User: The target is a DUF3077 domain-containing protein: MSKETGKTVGVVDFIRSEQSPTGLFRIAPGVPCDYALEQASTVLGCVHKLIQAGLLDEDGEMMWAAYFLCEFAKSIVDDVGLGMQKA

The starting nanobody, numbered sequentially along its chain, is: QVQLQESGGGLVQPGGSLRLSCAASGRIPSDSFASWFRQAPGKEREFVAVAIGSSGSTFYADSVQGRFTVSRDDAKNTVYLQMNSLKPEDTAVYYCAIYRMEEPGGLQSYWGQGTQVTVSS

Predicted starting complex, target first:
């Protein structure tokens, strides 16, 4: 077990269902945390635009995209945070 | 089939606060979008706030950022909107809406009847 300072831990998974309680995706370990958090911030900007456009057009695909991307961003933050808590 | 009922609206002075509640007749799915919209007389409906259940993320319209807080209590099947520092331009009918993810690729929306908020001296 190795905990590199400033890197993702790689334990958070996401996108689950009743048919698959294991998450379809997992955060990759060893990614620089500052880079990972920059990506999370960018993804949340995309979510904000997709929500505004999806609500205006009542576009289910945009709302699904917002949901998935929000899960990506939250999972990045959680994985970074878990490493900091356990360090 | 989820029925939504808003409450907590009323008349309030500028600078005041109100807390809106939205009671659902059934379980609010953890992967749903719980949102608030508003419509002022003579204007189109506009987005106010959303809480995304699975991530816990919240997003706000620029006009309410920092003053309003959306939250959800899925155990109580209720969505809230805390409105602080209210301004006359916040006067509107406020609507609660839940967007449920429907597999595969579907989306179902449910809307409340609205609650009036009036900000006036």
């Amino acid at each position: 077990m190795s905990k590199e300072t400033g890197k993702t831990v790689g334990v958070v998974d996401f996108i689950r269902s009743e048919q698959s309680p294991t998450g379809l995706f997992r955060i990759a370990p060893g990614v620089p945390c500052d880079y990972a958090l920059e990506q999370a911030s960018t993804v949340l900007g995309c979510v904000h635009k997709l929500i505004q456009a999806g609500l205006l057009d009542e576009d289910g695909e945009m709302m699904w995209a917002a949901y998935f991307l929000c899960e990506f961003a939250k999972s990045i933050v959680d994985d970074v945070g878990l490493g900091m808590q356990k360090a | 089939q989820v029925q939504l009922q808003e409450s907590g609206g009323g008349l309030v002075q500028p600078g005041g606060s109100l807390r809106l509640s939205c009671a659902a007749s059934g379980r609010i799915p953890s992967d749903s979008f719980a949102s608030w919209f508003r419509q002022a007389p003579g204007k189109e409906r506009e987005f106010v706030a959303v809480a995304i259940g699975s991530s816990g993320s919240t997003f706000y319209a620029d006009s309410v950022q920092g003053r309003f807080t959306v939250s959800r209590d899925d155990a109580k099947n209720t969505v809230y909107l805390q409105m602080n520092s209210l301004k006359p331009e916040d006067t509107a009918v406020y609507y609660c809406a839940i967007y449920r993810m429907e597999e595969p690729g579907g989306l179902q929306s449910y809307w409340g009847q609205g609650t009036q908020v009036t900000v006036s001296s």

All structures and binding effects here are predictions from computer-modelled interfaces, not measurements.

What does G105L do in the binder's CDR3, where the glycine only grazes target W64?

Expert: Predicted binding is much weaker. The mutant has no reliable pose, so contacts cannot explain the drop. Leucine may suit this part of the loop poorly.

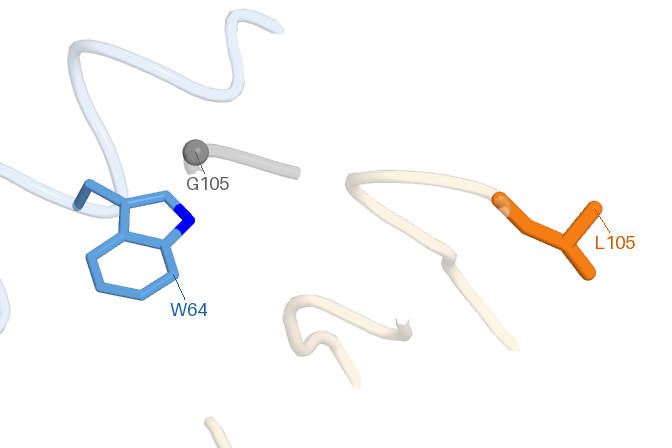
G105L near target W64, overlaid on the earlier pose, with the old residue gray, the new one orange and the target blue. These views use one predicted model apiece and draw its polar contacts as dashes; the text follows the consensus of the predictions, so the two can differ.

User: What about S54R+S55I+F59L+L107F? On the target, binder S54 hydrogen-bonds to E71, S55 touches C70 and K74, F59 covers L44, V47, H48, I51 and C70, and L107 meets G60 and M63.

Expert: Predicted binding is about the same, so the start remains the running best. Binder R54 forms a salt bridge with target E71, I55 keeps its partners, and F107 shifts to target E58, D59 and G60. The smaller L59 reaches only target V47 and H48, so gains and losses may cancel.

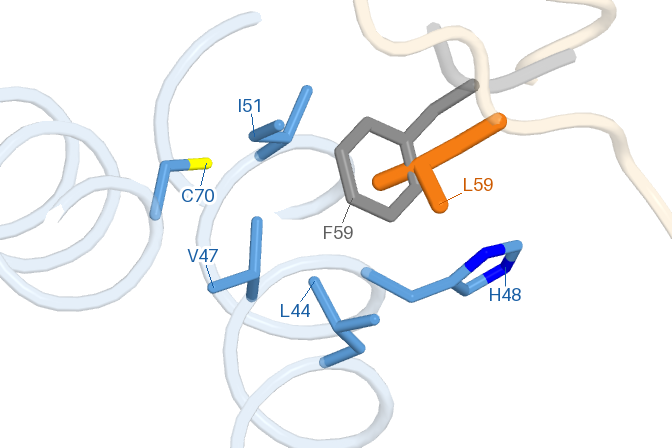
F59L with target L44, V47, H48, I51 and C70.

User: M101 in CDR3 rests against target W64 and Y67. How does M101L fare?

Expert: It strengthens predicted binding and becomes the running best. Leucine keeps both aromatic partners and adds target M63. Its branched, less flexible side chain probably fits this hydrophobic helix face more snugly.

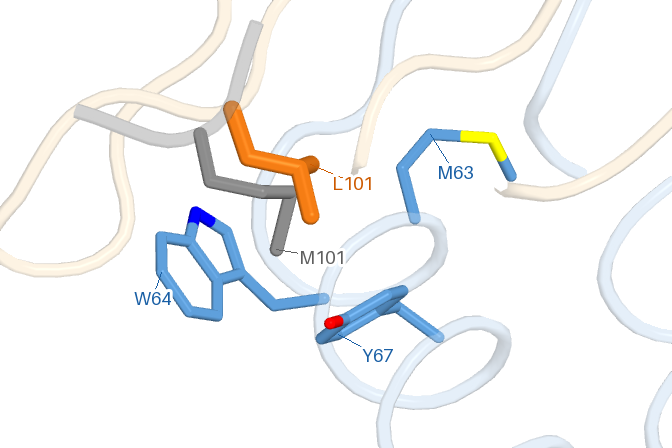
M101L with target M63, W64 and Y67.

User: And G105P? The binder's glycine now brushes target G60 and W64.

Expert: Predicted binding is weaker. Proline touches target E61 and binder P104 reaches W64, but binder F33 loses target Y67, while F47 and V50 lose target I51. A stiffer loop may shift how the whole binder sits.

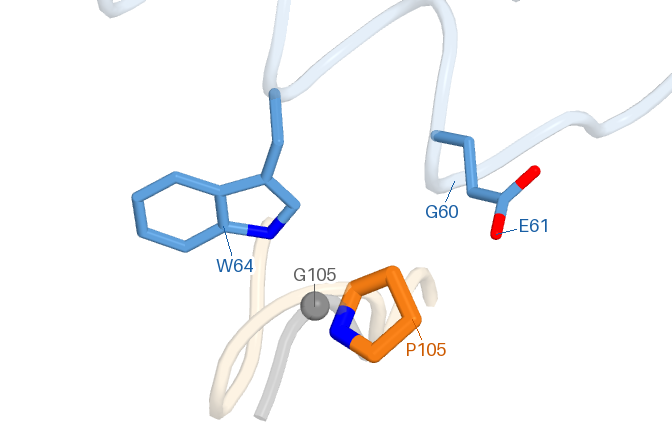
G105P with target G60, E61 and W64.

User: What happens with L107I, at a CDR3 leucine touching target E58 and M63?

Expert: Predicted binding is stronger, and the substitution is kept. Isoleucine holds both partners and adds target G60. Binder S57 gains target C70, and Y99 takes over L101's contact with target M63. Branching closer to the backbone may seat the loop better.

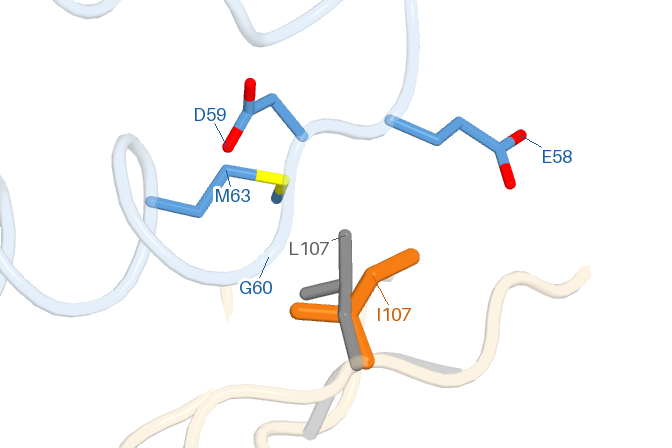
L107I with target E58, D59, G60 and M63.

User: F33 in CDR1 lies against target I51, M63, A66 and Y67, and S55 in CDR2 against K74. What does F33V+S55D do?

Expert: It greatly weakens predicted binding. Aspartate still touches target K74, but valine reaches only M63. Removing the ring plausibly leaves a hydrophobic gap, though this mutant does not separate the two substitutions.

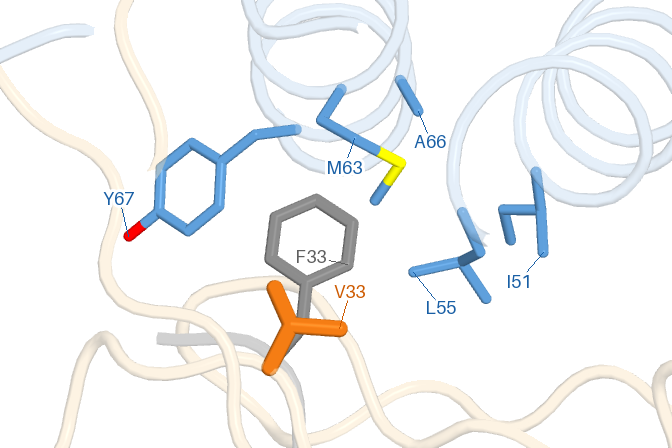
F33V with target I51, L55, M63, A66 and Y67.

User: How about S109D, where the CDR3 serine hydrogen-bonds to target E58?

Expert: Binding is predicted to be far weaker, and no dependable pose emerges. A likely cause is that a hydrogen-bond donor becomes a negative charge beside the target's glutamate.

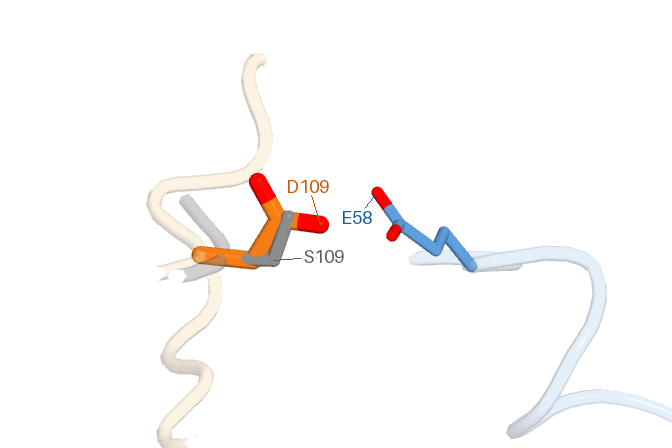
S109D and target E58, overlaid on the earlier pose.

User: What does F33H do at the binder ring that meets target I51, M63, A66 and Y67?

Expert: Predicted binding is much weaker, with no trustworthy placement. Histidine is aromatic but smaller and more polar, which suggests this patch needs hydrophobic bulk more than simply a ring.

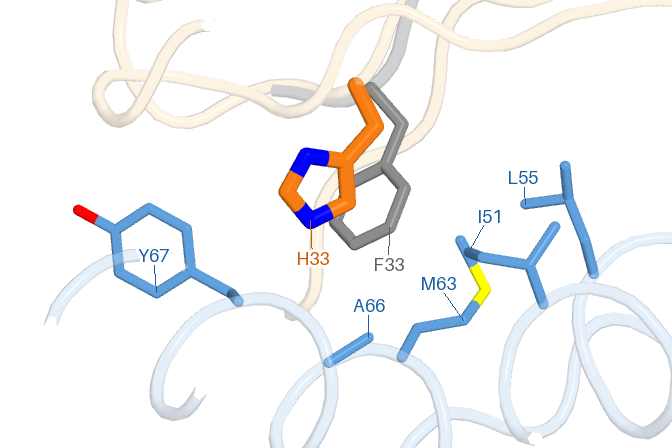
F33H overlaid on the earlier pose, with target I51, L55, M63, A66 and Y67.

User: Consider D31T+F33D+I52Y+L101R. Binder D31 touches target Y67, F33 covers that same patch, I52 meets target I51, Y67 and C70, and L101 meets target W64 and Y67.

Expert: Predicted binding weakens, and the binder adopts a different pose. Its D33 and Y52 lie against target V11, T31 has no stable partner, and R101 sits near the like-charged target R16. Charging two hydrophobic positions may make the original site unfavorable.

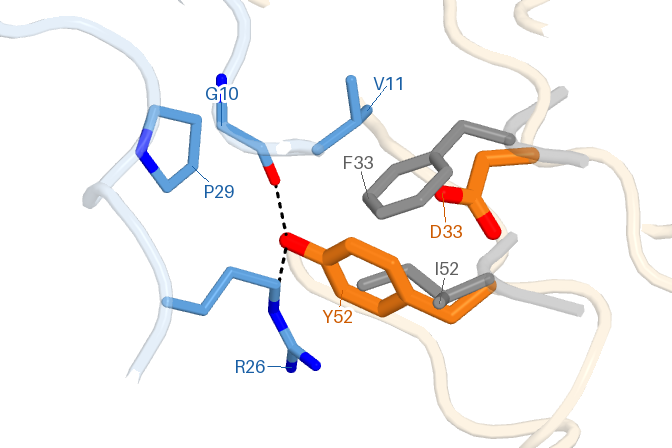
I52Y and F33D with target G10, V11, R26 and P29, the old binder overlaid on the new pose.

User: E103 in CDR3 leans on target W64. What follows from E103M?

Expert: Predicted binding is essentially unchanged, so glutamate stays. Methionine touches the same tryptophan, suggesting that this contact does not depend on charge.

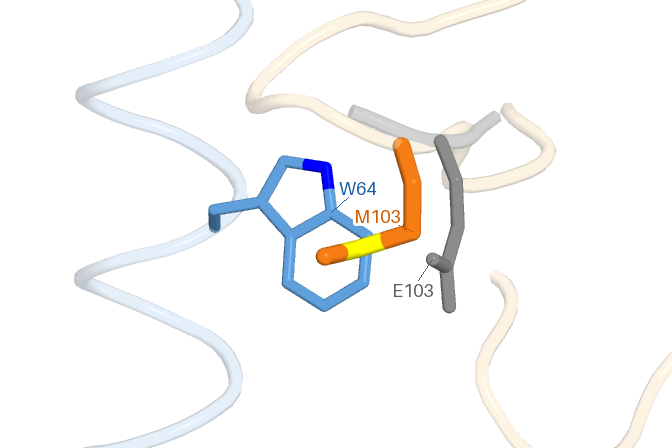
E103M with target W64.

User: And S57W+Y99W? S57 in CDR2 touches target C70. Y99 in CDR3 contacts target L55, E58 and M63 and hydrogen-bonds to the L55 backbone.

Expert: Predicted binding stays about level, and neither substitution is kept. Binder W57 spreads across target L44, C70, A73, K74 and V77 and hydrogen-bonds to the C70 backbone. However, W99 loses the hydrogen bond and target M63, and binder I52 loses target Y67 and C70. These changes may offset each other.

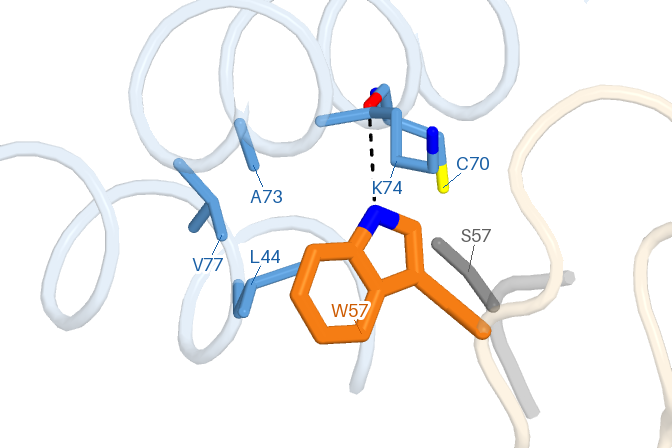
S57W with target L44, C70, A73, K74 and V77.

User: S35 in CDR1 only just reaches target L55. How does S35Y do?

Expert: Far weaker binding is predicted, and the mutant cannot be placed reliably. There may be no room for tyrosine among the binder's neighboring side chains.

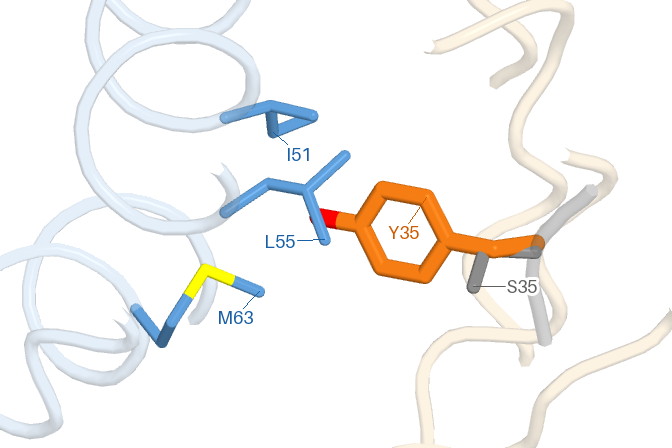
S35Y with target I51, L55 and M63.

User: What of E102Y, where the CDR3 backbone hydrogen-bonds to target W64?

Expert: Predicted binding is weaker. Tyrosine merely skims target W64, the hydrogen bond is gone, and binder E103 loses its contact there too. The new side chain probably changes the backbone's path.

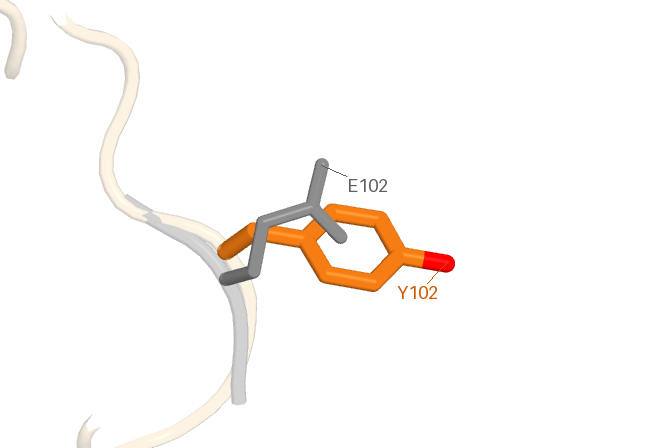
E102Y in the binder, with no target residue near enough to draw.

User: What about F33P+G105S? Binder F33 covers target I51, M63, A66 and Y67, while G105 shares a backbone-to-backbone hydrogen bond with target E61.

Expert: Predicted binding weakens sharply, leaving no credible pose. Proline removes the aromatic ring and may distort CDR1, but the serine could also contribute.

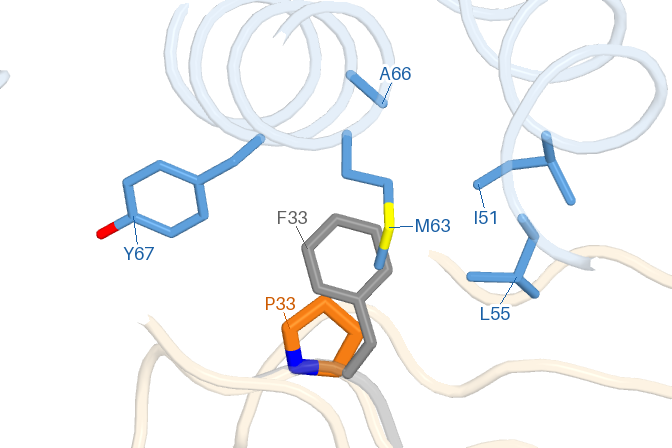
F33P overlaid on the earlier pose, with target I51, L55, M63, A66 and Y67.

User: Binder Y99 touches target L55, E58 and M63 and bonds to the L55 backbone, and G106 hydrogen-bonds through its backbone to target W64. What does Y99I+G106H give?

Expert: It gives weaker predicted binding. Histidine keeps the backbone bond, but isoleucine retains only its packing against target L55. Binder E103 also replaces E102 in bonding to target W64. Either the lost ring or a rearranged loop could be responsible.

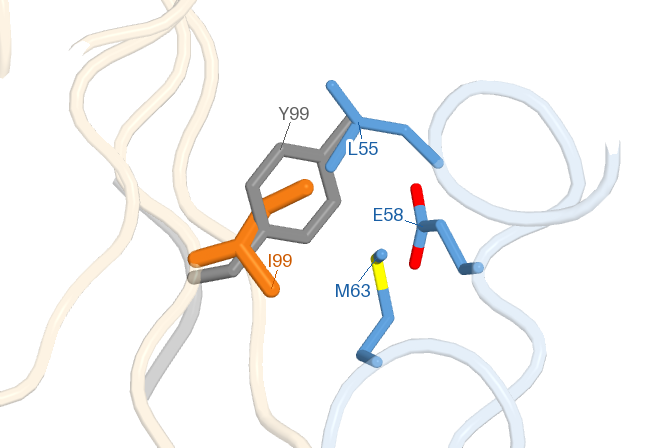
Y99I with target L55, E58 and M63.

User: In CDR2, I52 meets target I51, Y67 and C70, and S55 meets target K74. How does I52Y+S55D fare?

Expert: Predicted binding is much weaker, although tyrosine hydrogen-bonds to target E71 and aspartate forms a salt bridge with K74. Tyrosine misses target I51, and binder D31 and F33 lose target Y67 and A66, respectively. The polar gains may not repay disturbed packing, but the contacts do not clearly explain so large a drop.

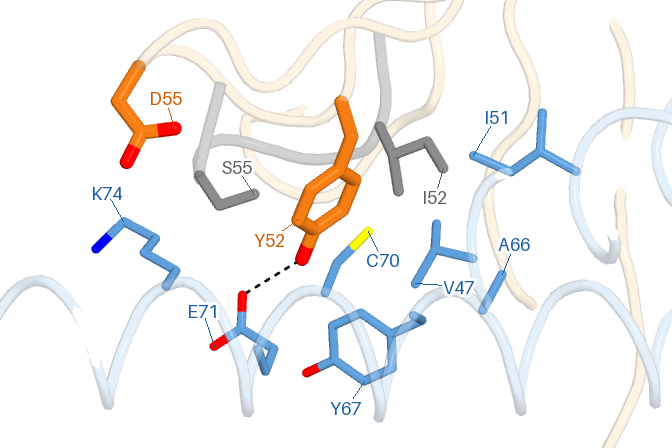
I52Y and S55D with target I51, Y67, C70, E71 and K74.

User: What about S57W+G105R? Binder S57 touches target C70, and G105 has its backbone bond to target E61.

Expert: Predicted binding is stronger, and both substitutions carry forward. Tryptophan again spans target L44, C70, A73, K74 and V77 and bonds to the C70 backbone, while arginine forms a salt bridge with target E61. Broad packing and complementary charge may both help, though neither substitution is tested alone. Position 105 can evidently hold a large side chain in this setting.

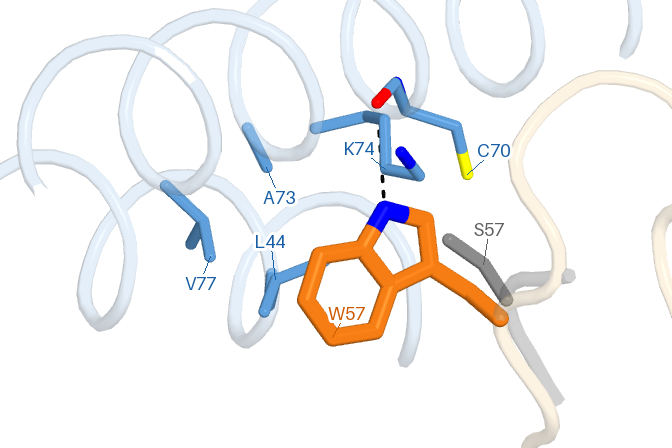
S57W beside target L44, C70, A73, K74 and V77.

User: And D31L+S54H+Y99F+P104W? Binder D31 touches target Y67, S54 hydrogen-bonds to target E71, Y99 meets target L55 and E58 and bonds to the L55 backbone, and P104 has no stable partner.

Expert: This mutant has stronger predicted binding and becomes the running best. Leucine covers target W64 as well as Y67, and histidine both bonds to and rests against E71. Phenylalanine keeps target L55 and E58 without the hydrogen bond, and tryptophan makes no lasting contact. Added packing is a plausible cause, but no single substitution can take the credit.

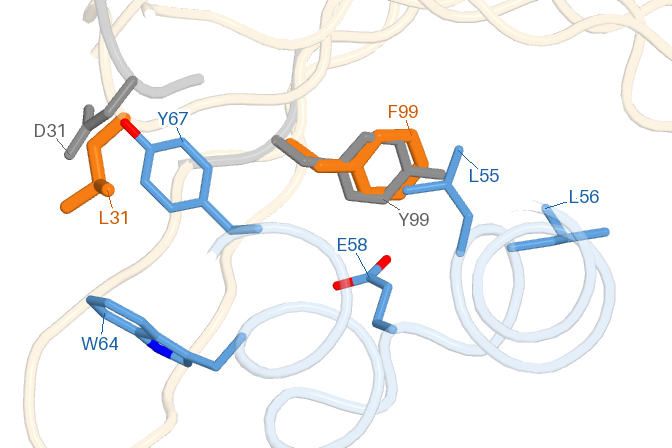
Y99F and D31L with target L55, L56, E58, W64 and Y67.

User: F59 in CDR2 lies across target L44, V47, H48, I51 and C70. What does F59M do?

Expert: It makes predicted binding far weaker. Methionine keeps all those partners except C70, while binder I52 loses target Y67 and H54 its packing against target E71. The flat ring may brace CDR2. F59L was tolerated earlier, though in a different background and with other substitutions that may have compensated.

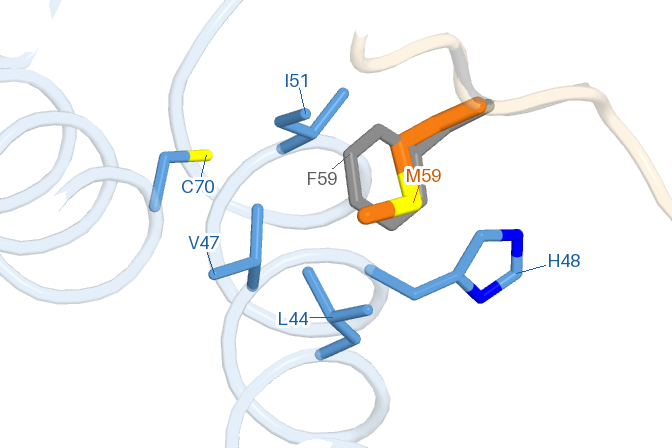
F59M with target L44, V47, H48, I51 and C70.

User: Which design is best overall, and what does this target want from a binder?

Expert: The best carries D31L+S54H+S57W+Y99F+M101L+P104W+G105R+L107I, with a confidently modelled interface and far stronger predicted binding than the start.

Its sequence is: QVQLQESGGGLVQPGGSLRLSCAASGRIPSLSFASWFRQAPGKEREFVAVAIGHSGWTFYADSVQGRFTVSRDDAKNTVYLQMNSLKPEDTAVYYCAIFRLEEWRGIQSYWGQGTQVTVSS

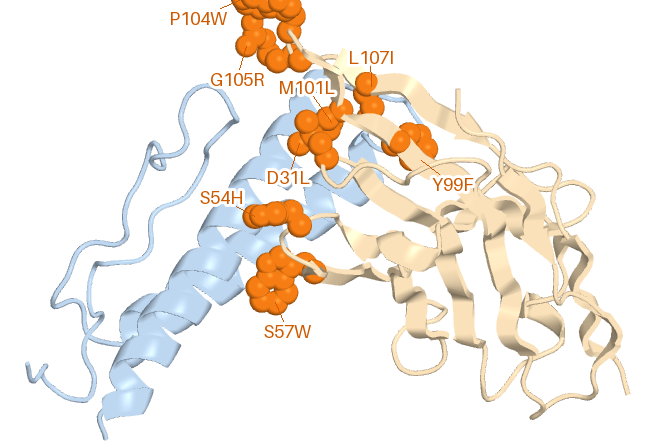
The final complex, with the target pale blue, the binder pale orange and side chains that differ from the start as orange spheres.

The predictions favor broad hydrophobic coverage of the target's helices. Binder F33 sits on target L55, M63, A66 and Y67, while the aromatic W57 and F59 cover the surface around target L44 and C70, with I52 alongside. Branched aliphatic side chains suit binder positions 31, 101 and 107, around target M63, W64 and Y67. An aromatic ring at binder 99 joins framework F37, F47 and W111 around target L55 and L56.

At the edges, they favor matched polar partners: hydrogen-bonding side chains at binder 54 and 109 for target E71 and E58, and possibly arginine at 105 near target E61, although its salt bridge is absent from the final model. The CDR3 backbone at 102 and 106 holds target W64.

They disfavor small or polar residues at binder 33, methionine at 59, tyrosine at 35 or 102, leucine or proline at 105, and negative charge at 109. Aspartate at binder 55 is suspect but never isolated. New hydrogen bonds or salt bridges do not ensure stronger predicted binding when existing packing is disturbed.